The target was a glutathione S-transferase C-terminal domain-containing protein from Aphanomyces, or possibly one domain of it, with the sequence: MSLSLDKSADATFLRFAARFCGVKTSSAAHGEIRLKVGNVLLHQPNTIVRYFARAADRELELIGQNALEQAEIAHYMDVATTLRSSDPVNPVMHWEALDKALVSKVYLVGNRPTLADASMFWSLYGAFHQAKASLAPFVNLRRWFNQIQHTVGVCGFPDVDVVAIPVPTHVLLV

The starting design was a 65-residue minibinder with the sequence: VPLTPEERALLEAGFIELQEEVENFRAELRRLQASGSDPKDIEFVRTMIRDYEDYMAEIRRELRQ

Computed backbone of the complex, before any changes:
Amino acid sequence: MSLSLDKSADATFLRFAARFCGVKTSSAAHGEIRLKVGNVLLHQPNTIVRYFARAADRELELIGQNALEQAEIAHYMDVATTLRSSDPVNPVMHWEALDKALVSKVYLVGNRPTLADASMFWSLYGAFHQAKASLAPFVNLRRWFNQIQHTVGVCGFPDVDVVAIPVPTHVLLV
Amino acid sequence: VPLTPEERALLEAGFIELQEEVENFRAELRRLQASGSDPKDIEFVRTMIRDYEDYMAEIRRELRQ
Repeated sequence: MSLSLDKSADATFLRFAARFCGVKTSSAAHGEIRLKVGNVLLHQPNTIVRYFARAADRELELIGQNALEQAEIAHYMDVATTLRSSDPVNPVMHWEALDKALVSKVYLVGNRPTLADASMFWSLYGAFHQAKASLAPFVNLRRWFNQIQHTVGVCGFPDVDVVAIPVPTHVLLV
Repeated sequence: VPLTPEERALLEAGFIELQEEVENFRAELRRLQASGSDPKDIEFVRTMIRDYEDYMAEIRRELRQ
């Protein structure tokens, strides 16, 4: 399969997502975002990423095992697309919603990393890395982000520096 | 186990997302057919459409509860 990329935020997400899914692509072409599989052309970033999961034989793991998981993962992938734009609407509202959803969860959906986690991590990386947004109130989101950045398939990806996140001092004493 | 309002909203949103995927593949299928493409490429796209339509049918069944 061959991947054509532009210089957009979606293009960098697709490079990350290909590695997260464990697929190899030829990615030297200039132009619009496009995945070519034989003569089939896929243009939408989330369509391409779902195909990566299928090509790796990891659809049930990464896209969902049942209707509810599939819907939840699709939701988070759509929100991540919105947050990845150059001027996202209400990012703090999404951060608050994510923090609440994570109060009792290790991963966004199910009991393992999915494309929900990978997509959302990539879309939040800039905010955590640049320290321009105050993420201090979002305790569960910070815990989740720290965990995902150390996950296999994320850790050691080129252009991803580990973000220092303070460990809560009182959790172990209560 | 009954659906919560939150789960119902997620299933409804997920159905719409998958419907958009199907429409994207149907557009690609029309392009391949108009160009007289290899039957294997046409069957690939038809299989993708069928798989996503099956997921949408599962969501619709869950929503009927």

The binder laid two helices across the target. At one end of the site lay a strand and loop region spanning Val37 to Gln44, in the middle a helix bearing Thr47, Arg50, Tyr51 and Arg54, and at the other end a helical face running from Ala67 to Asp78. All structures and binding outcomes described here were computed, and none was measured. Each step altered the incumbent, the best design up to that point.

The first step changed glutamate 21 to arginine, glutamate 28 to lysine and glutamate 62 to tyrosine, and predicted binding fell sharply. The binder's Glu21 had hydrogen-bonded to the target's Thr47 and formed a salt bridge with Arg50, while its Glu28 had hydrogen-bonded to the target backbone at Leu41. Position 62 had only grazed the target. The variant could not be placed reliably, perhaps because reversing both charges disrupted these interactions and set arginine against arginine.

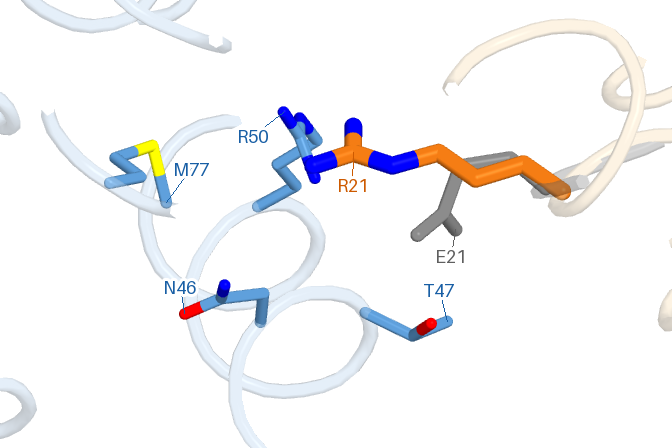
Glutamate 21 to arginine, overlaid on the earlier pose near the target's Thr47 and Arg50, with the old side chain gray, the new one orange and target residues blue. These views use one predicted model apiece and draw its polar contacts as dashes; a bond that most other predictions lack is treated as absent in the text.

Changing glutamate 28 to aspartate and tyrosine 52 to tryptophan made the binder stick far less tightly in the prediction, again with no dependable pose. The shorter aspartate may have fallen short of the target's Leu41 backbone, or tryptophan may have been too bulky where tyrosine had rested on the target's Arg50.

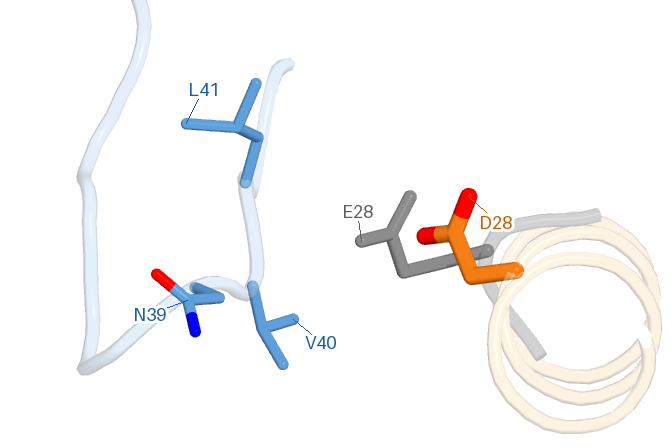
Glutamate 28 to aspartate, beside the target's Asn39, Val40 and Leu41.

Aspartate 54 to asparagine, together with tyrosine 55 to methionine, strengthened predicted binding, and this variant became the incumbent. Both changes lay in the second helix. Position 54 made no lasting contact in either form, and methionine leaned on the target's Gln70 as tyrosine had. The binder's Ala13 newly met the target's His75, but the contacts offered little explanation for the gain.

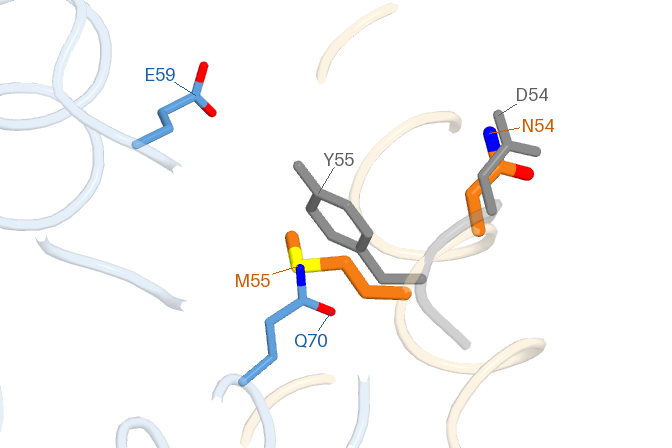
Tyrosine 55 to methionine and aspartate 54 to asparagine, with the target's Glu59 and Gln70.

What glycine 14 to alanine, phenylalanine 25 to leucine and glutamate 58 to glycine produced was tighter predicted binding, and all three were carried forward. The new alanine settled against the target's Ala71, as did the binder's Leu11. Leucine 25 made less contact with the target's Leu42 and Thr47 than phenylalanine had, and position 58 remained peripheral. Alanine may have filled a small gap and steadied the first helix, although its contribution was not isolated.

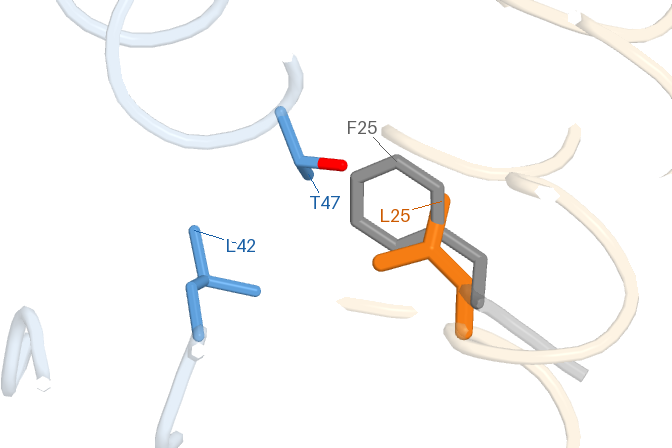
Phenylalanine 25 to leucine, beside the target's Leu42 and Thr47.

When leucine 32 was changed to glutamine and aspartate 51 to glutamine, predicted binding stayed put, and the incumbent was retained. Glutamine 32 replaced packing against the target's Asn39 with a hydrogen bond to its backbone and contact with Val40. Glutamine 51 still touched the target's Arg54 but lost the salt bridge, a cost possibly offset by removing a negative charge near the target's Glu59.

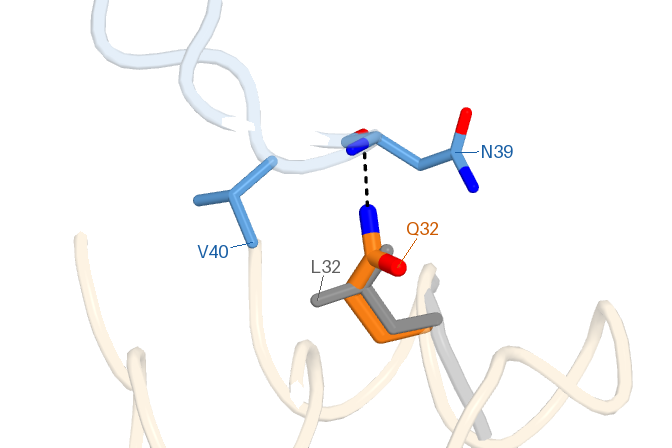
Leucine 32 to glutamine, beside the target's Asn39 and Val40.

Put simply, glutamate 17 to serine, leucine 18 to phenylalanine and alanine 27 to valine made the modelled binder hold more tightly, giving a new incumbent. Position 17 exchanged a salt bridge with the target's Arg50 for a hydrogen bond to Asp78, an acid better suited to a hydroxyl neighbour than to another carboxylate. Phenylalanine 18 packed against the target's Arg50 and Ala74, where leucine had only brushed Arg50. Since position 27 stayed clear of the target, the other two changes were the likelier contributors.

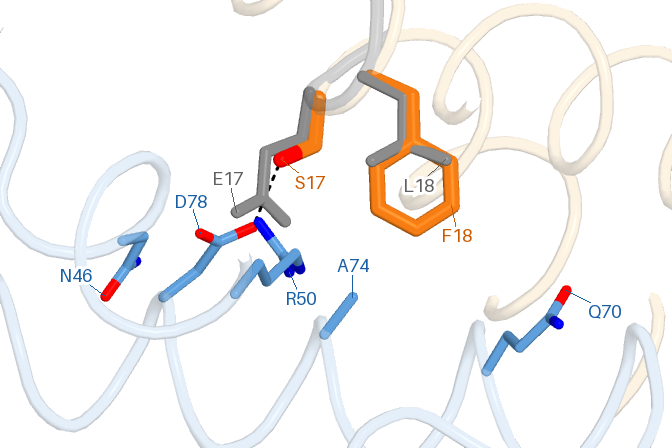
Glutamate 17 to serine and leucine 18 to phenylalanine, with the target's Arg50, Ala74 and Asp78.

Valine 45 to alanine, with aspartate 51 to serine, left predicted binding about as it was, and neither was kept. Alanine no longer reached the target's Val40, while serine replaced the salt bridge to the target's Arg54 with a hydrogen bond. Both original contacts therefore appeared dispensable.

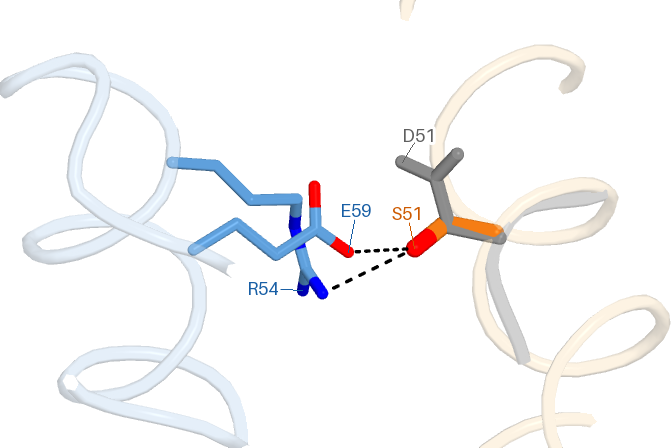
Aspartate 51 to serine, with the target's Arg54 and Glu59.

The result of phenylalanine 18 to tryptophan and glutamate 21 to asparagine was essentially unaltered predicted binding, so the incumbent stood. The larger ring kept contact with the target's Ala74 but traded Arg50 for Gln70. Asparagine lost glutamate's bonds to the target's Thr47 and Arg50, though a new hydrogen bond from the binder's Tyr52 to Thr47 may have compensated.

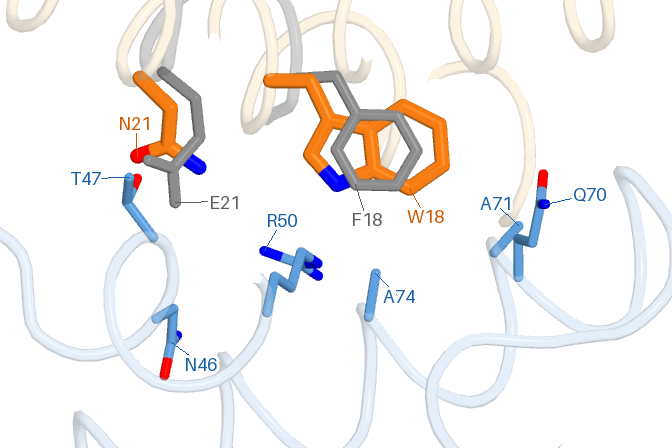
Phenylalanine 18 to tryptophan and glutamate 21 to asparagine, with the target's Thr47, Arg50, Gln70 and Ala74.

With leucine 11 changed to lysine, methionine 55 to leucine and isoleucine 59 to valine, predicted binding dropped steeply and the variant was discarded. The binder's Leu11 had covered the target's Ala67, Leu68 and Ala71, whereas lysine hydrogen-bonded to His75. The whole pose shifted, with position 55 moving from the target's Gln70 to Ala71 and Ala74, and position 59 losing its faint contact. Placing a charge on a nonpolar patch was a plausible cause.

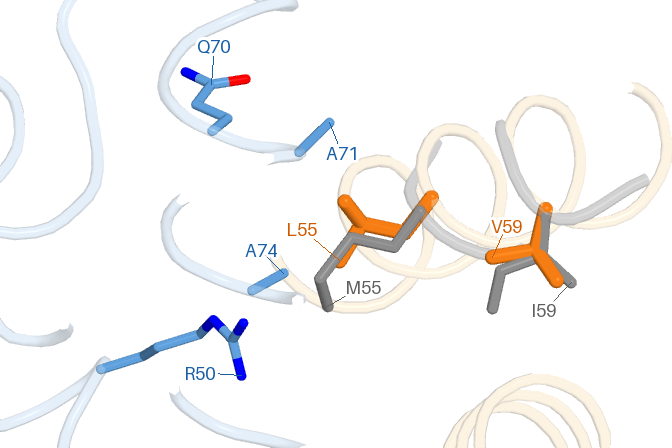
Methionine 55 to leucine and isoleucine 59 to valine, with the old binder overlaid on the new pose near the target's Gln70, Ala71 and Ala74.

Arginine 31 to tyrosine, aspartate 41 to threonine and glycine 58 to tyrosine made the binder far weaker in the prediction, and were rejected. The arginine had hydrogen-bonded to the target backbone at Asn39 and lain against Leu41; tyrosine did neither. Threonine still touched the target's Asn39 but lost aspartate's hydrogen bond to it and the contact with Val40. Position 58 remained marginal, which pointed to the loosened grip on the loop.

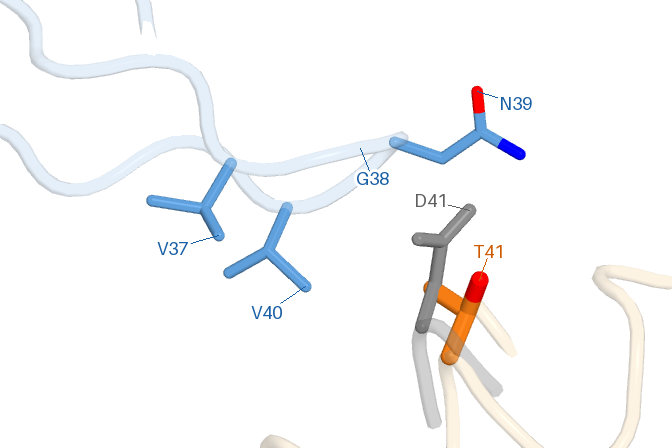
Aspartate 41 to threonine, beside the target's Val37, Gly38, Asn39 and Val40.

Leucine 10 to valine, valine 45 to tryptophan and tyrosine 52 to aspartate weakened predicted binding and were set aside. Position 10 moved from the target's His75 to Ala71 and Glu72, tryptophan reached the target's Leu42 as well as Val40, and aspartate left Arg50 to pair with Arg54. Meanwhile the binder's Glu28 and Arg31 lost contact with the target's Leu41, suggesting that the bulky tryptophan may have displaced the neighbouring helix.

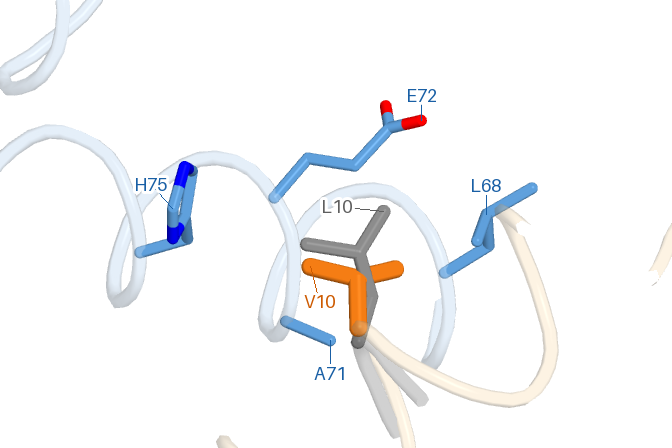
Leucine 10 to valine, with the target's Leu68, Ala71, Glu72 and His75.

What leucine 10 to valine, glutamate 21 to asparagine and aspartate 51 to tryptophan yielded was much the same predicted binding, and the incumbent remained. Valine touched the target's Ala71, Glu72 and His75, and its acceptance here cast suspicion on positions 45 and 52 in the preceding step. Asparagine kept a hydrogen bond to the target's Thr47, and tryptophan lay against Arg54. Two salt bridges were lost, perhaps balanced by new hydrogen bonds from the binder's Tyr52 to the target's Thr47 and Arg50.

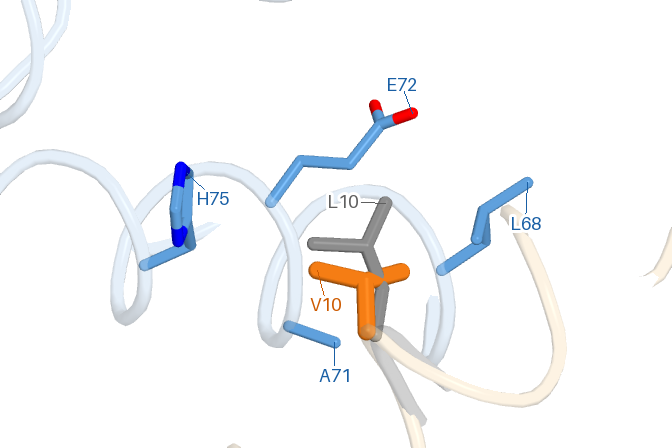
Leucine 10 to valine, shown among the target's Leu68, Ala71, Glu72 and His75.

When leucine 11 became methionine, serine 17 tyrosine and aspartate 41 leucine, predicted binding went down, and the changes were dropped. Methionine missed the target's Ala71, tyrosine gave up the hydrogen bond to Asp78, and leucine packed along the target's loop without bonding to Asn39. The binder's Phe18 and Glu21 also lost their interactions with the target's Arg50, so the cost may have been spread across the interface.

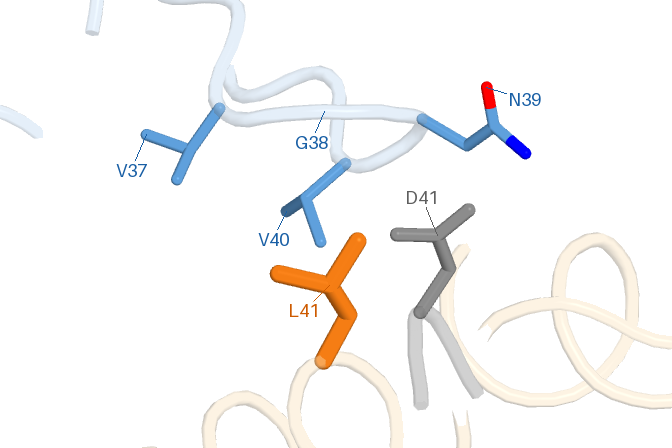
Aspartate 41 to leucine, beside the target's Val37, Gly38, Asn39 and Val40.

Aspartate 41 to serine, valine 45 to alanine and glutamate 62 to alanine left the modelled binder sticking about as before, and were not adopted. Serine hydrogen-bonded to the target backbone at Asn39, and the binder's Ser37 and Asp38 also bonded to that residue. Alanine 45 again lost the target's Val40, and position 62 stayed at the fringe. Hydrogen bonding at position 41 seemed to matter more than charge.

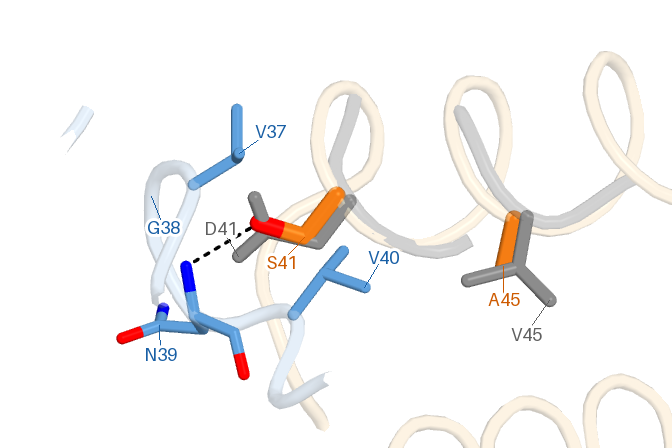
Aspartate 41 to serine and valine 45 to alanine, with the target's Asn39 and Val40.

Glutamate 7 to isoleucine, with leucine 10 to lysine, had little effect on predicted binding, and the incumbent was kept. Isoleucine only skimmed the target's Leu68, on which glutamate had rested. Lysine retained the target's His75 and added a salt bridge to Glu72, possibly worth little at an edge where water competes for charged groups.

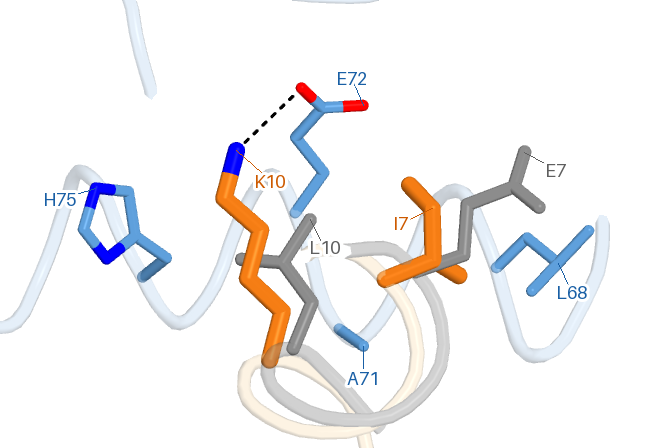
Leucine 10 to lysine and glutamate 7 to isoleucine, with the target's Leu68, Glu72 and His75.

The outcome of glutamate 7 to glutamine, leucine 10 to isoleucine and phenylalanine 44 to leucine was comparable predicted binding, with no change of incumbent. Glutamine stayed on the target's Leu68, and isoleucine shifted from His75 to Ala71 and Glu72. Leucine 44 preserved phenylalanine's contacts with the target's Val37, Val40 and Tyr51, implying that this hydrophobic patch did not require a ring.

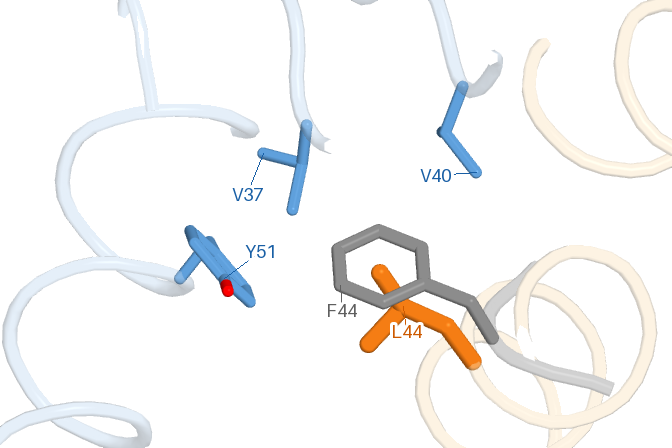
Phenylalanine 44 to leucine, with the target's Val37, Val40 and Tyr51.

On changing leucine 32 to phenylalanine and aspartate 41 to glutamine, predicted binding declined, and the variant was rejected. Phenylalanine added contact with the target's Val40, but glutamine scarcely met the loop and lost the hydrogen bond to Asn39. The binder's Arg31 also released the target's Asn39 and Leu41. Two larger side chains may have crowded this end of the site.

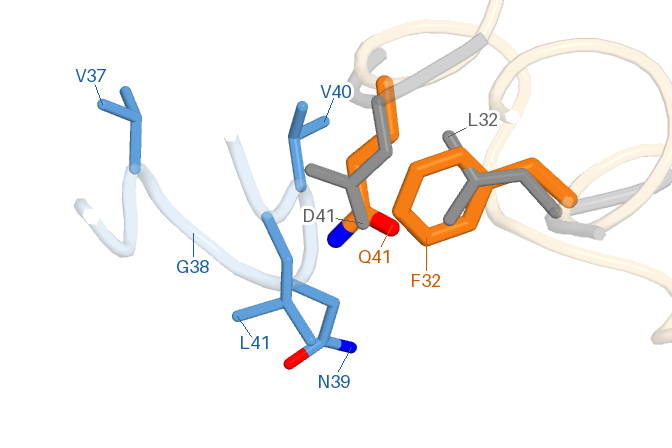
Aspartate 41 to glutamine and leucine 32 to phenylalanine, with the target's Asn39, Val40 and Leu41.

Glutamate 7 to tryptophan, leucine 25 to valine and glutamate 28 to glutamine left the binder's predicted hold about the same, and were not retained. Tryptophan spanned the target's Leu68 and Glu72, while valine drew back from Thr47. Glutamine stayed against the target's Leu41 without the backbone hydrogen bond. Set beside the lysine and aspartate variants, this suggested that shape, and the absence of positive charge, mattered more at position 28 than that bond.

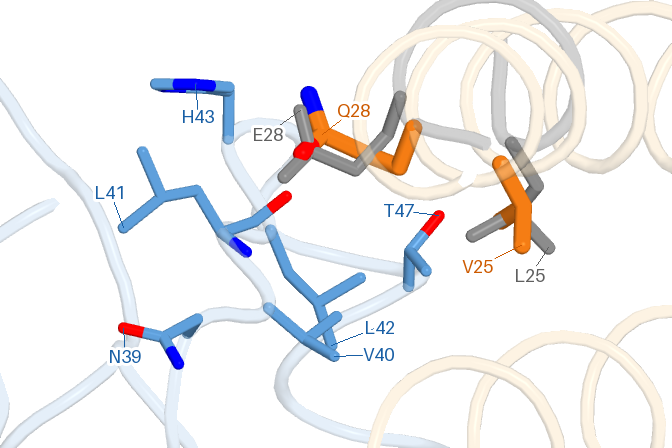
Glutamate 28 to glutamine and leucine 25 to valine, with the target's Leu41, Leu42 and Thr47.

The best design was the incumbent from the sixth step, which had a confidently modelled interface and was predicted to bind far better than the start. It carried Ala14, Ser17, Phe18, Leu25, Val27, Asn54, Met55 and Gly58, in the sequence: VPLTPEERALLEAAFISFQEEVENLRVELRRLQASGSDPKDIEFVRTMIRDYENMMAGIRRELRQ

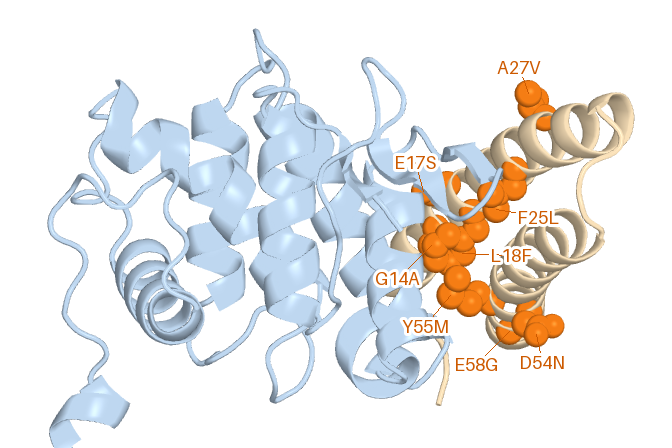
The final complex, with the target pale blue, the binder pale orange and side chains that differ from the start as orange spheres.

Although changes were always tested in groups, the predictions favored a consistent arrangement. On the target's helical face, they favored leucine at binder position 11 over Ala67, Leu68 and Ala71, alanine at 14, serine at 17 facing Asp78, an aromatic ring at 18 over Ala74, and methionine at 55 against Gln70. In the centre, they favored glutamate or asparagine at binder position 21 and tyrosine at 52, near the target's Thr47 and Arg50. At the target's loop and strand, they favored glutamate or glutamine at binder position 28, arginine at 31, aspartate or serine at 41 to bond with Asn39, and phenylalanine or leucine at 44. Binder positions 7, 10 and 51 tolerated varied chemistry. The changes to avoid, on these predictions, were positive charge at binder positions 11, 21 or 28, a shortened side chain at 28, added bulk at 17, 32 or 45, replacement of Tyr52, and anything that broke the hydrogen bonds to the target's Asn39.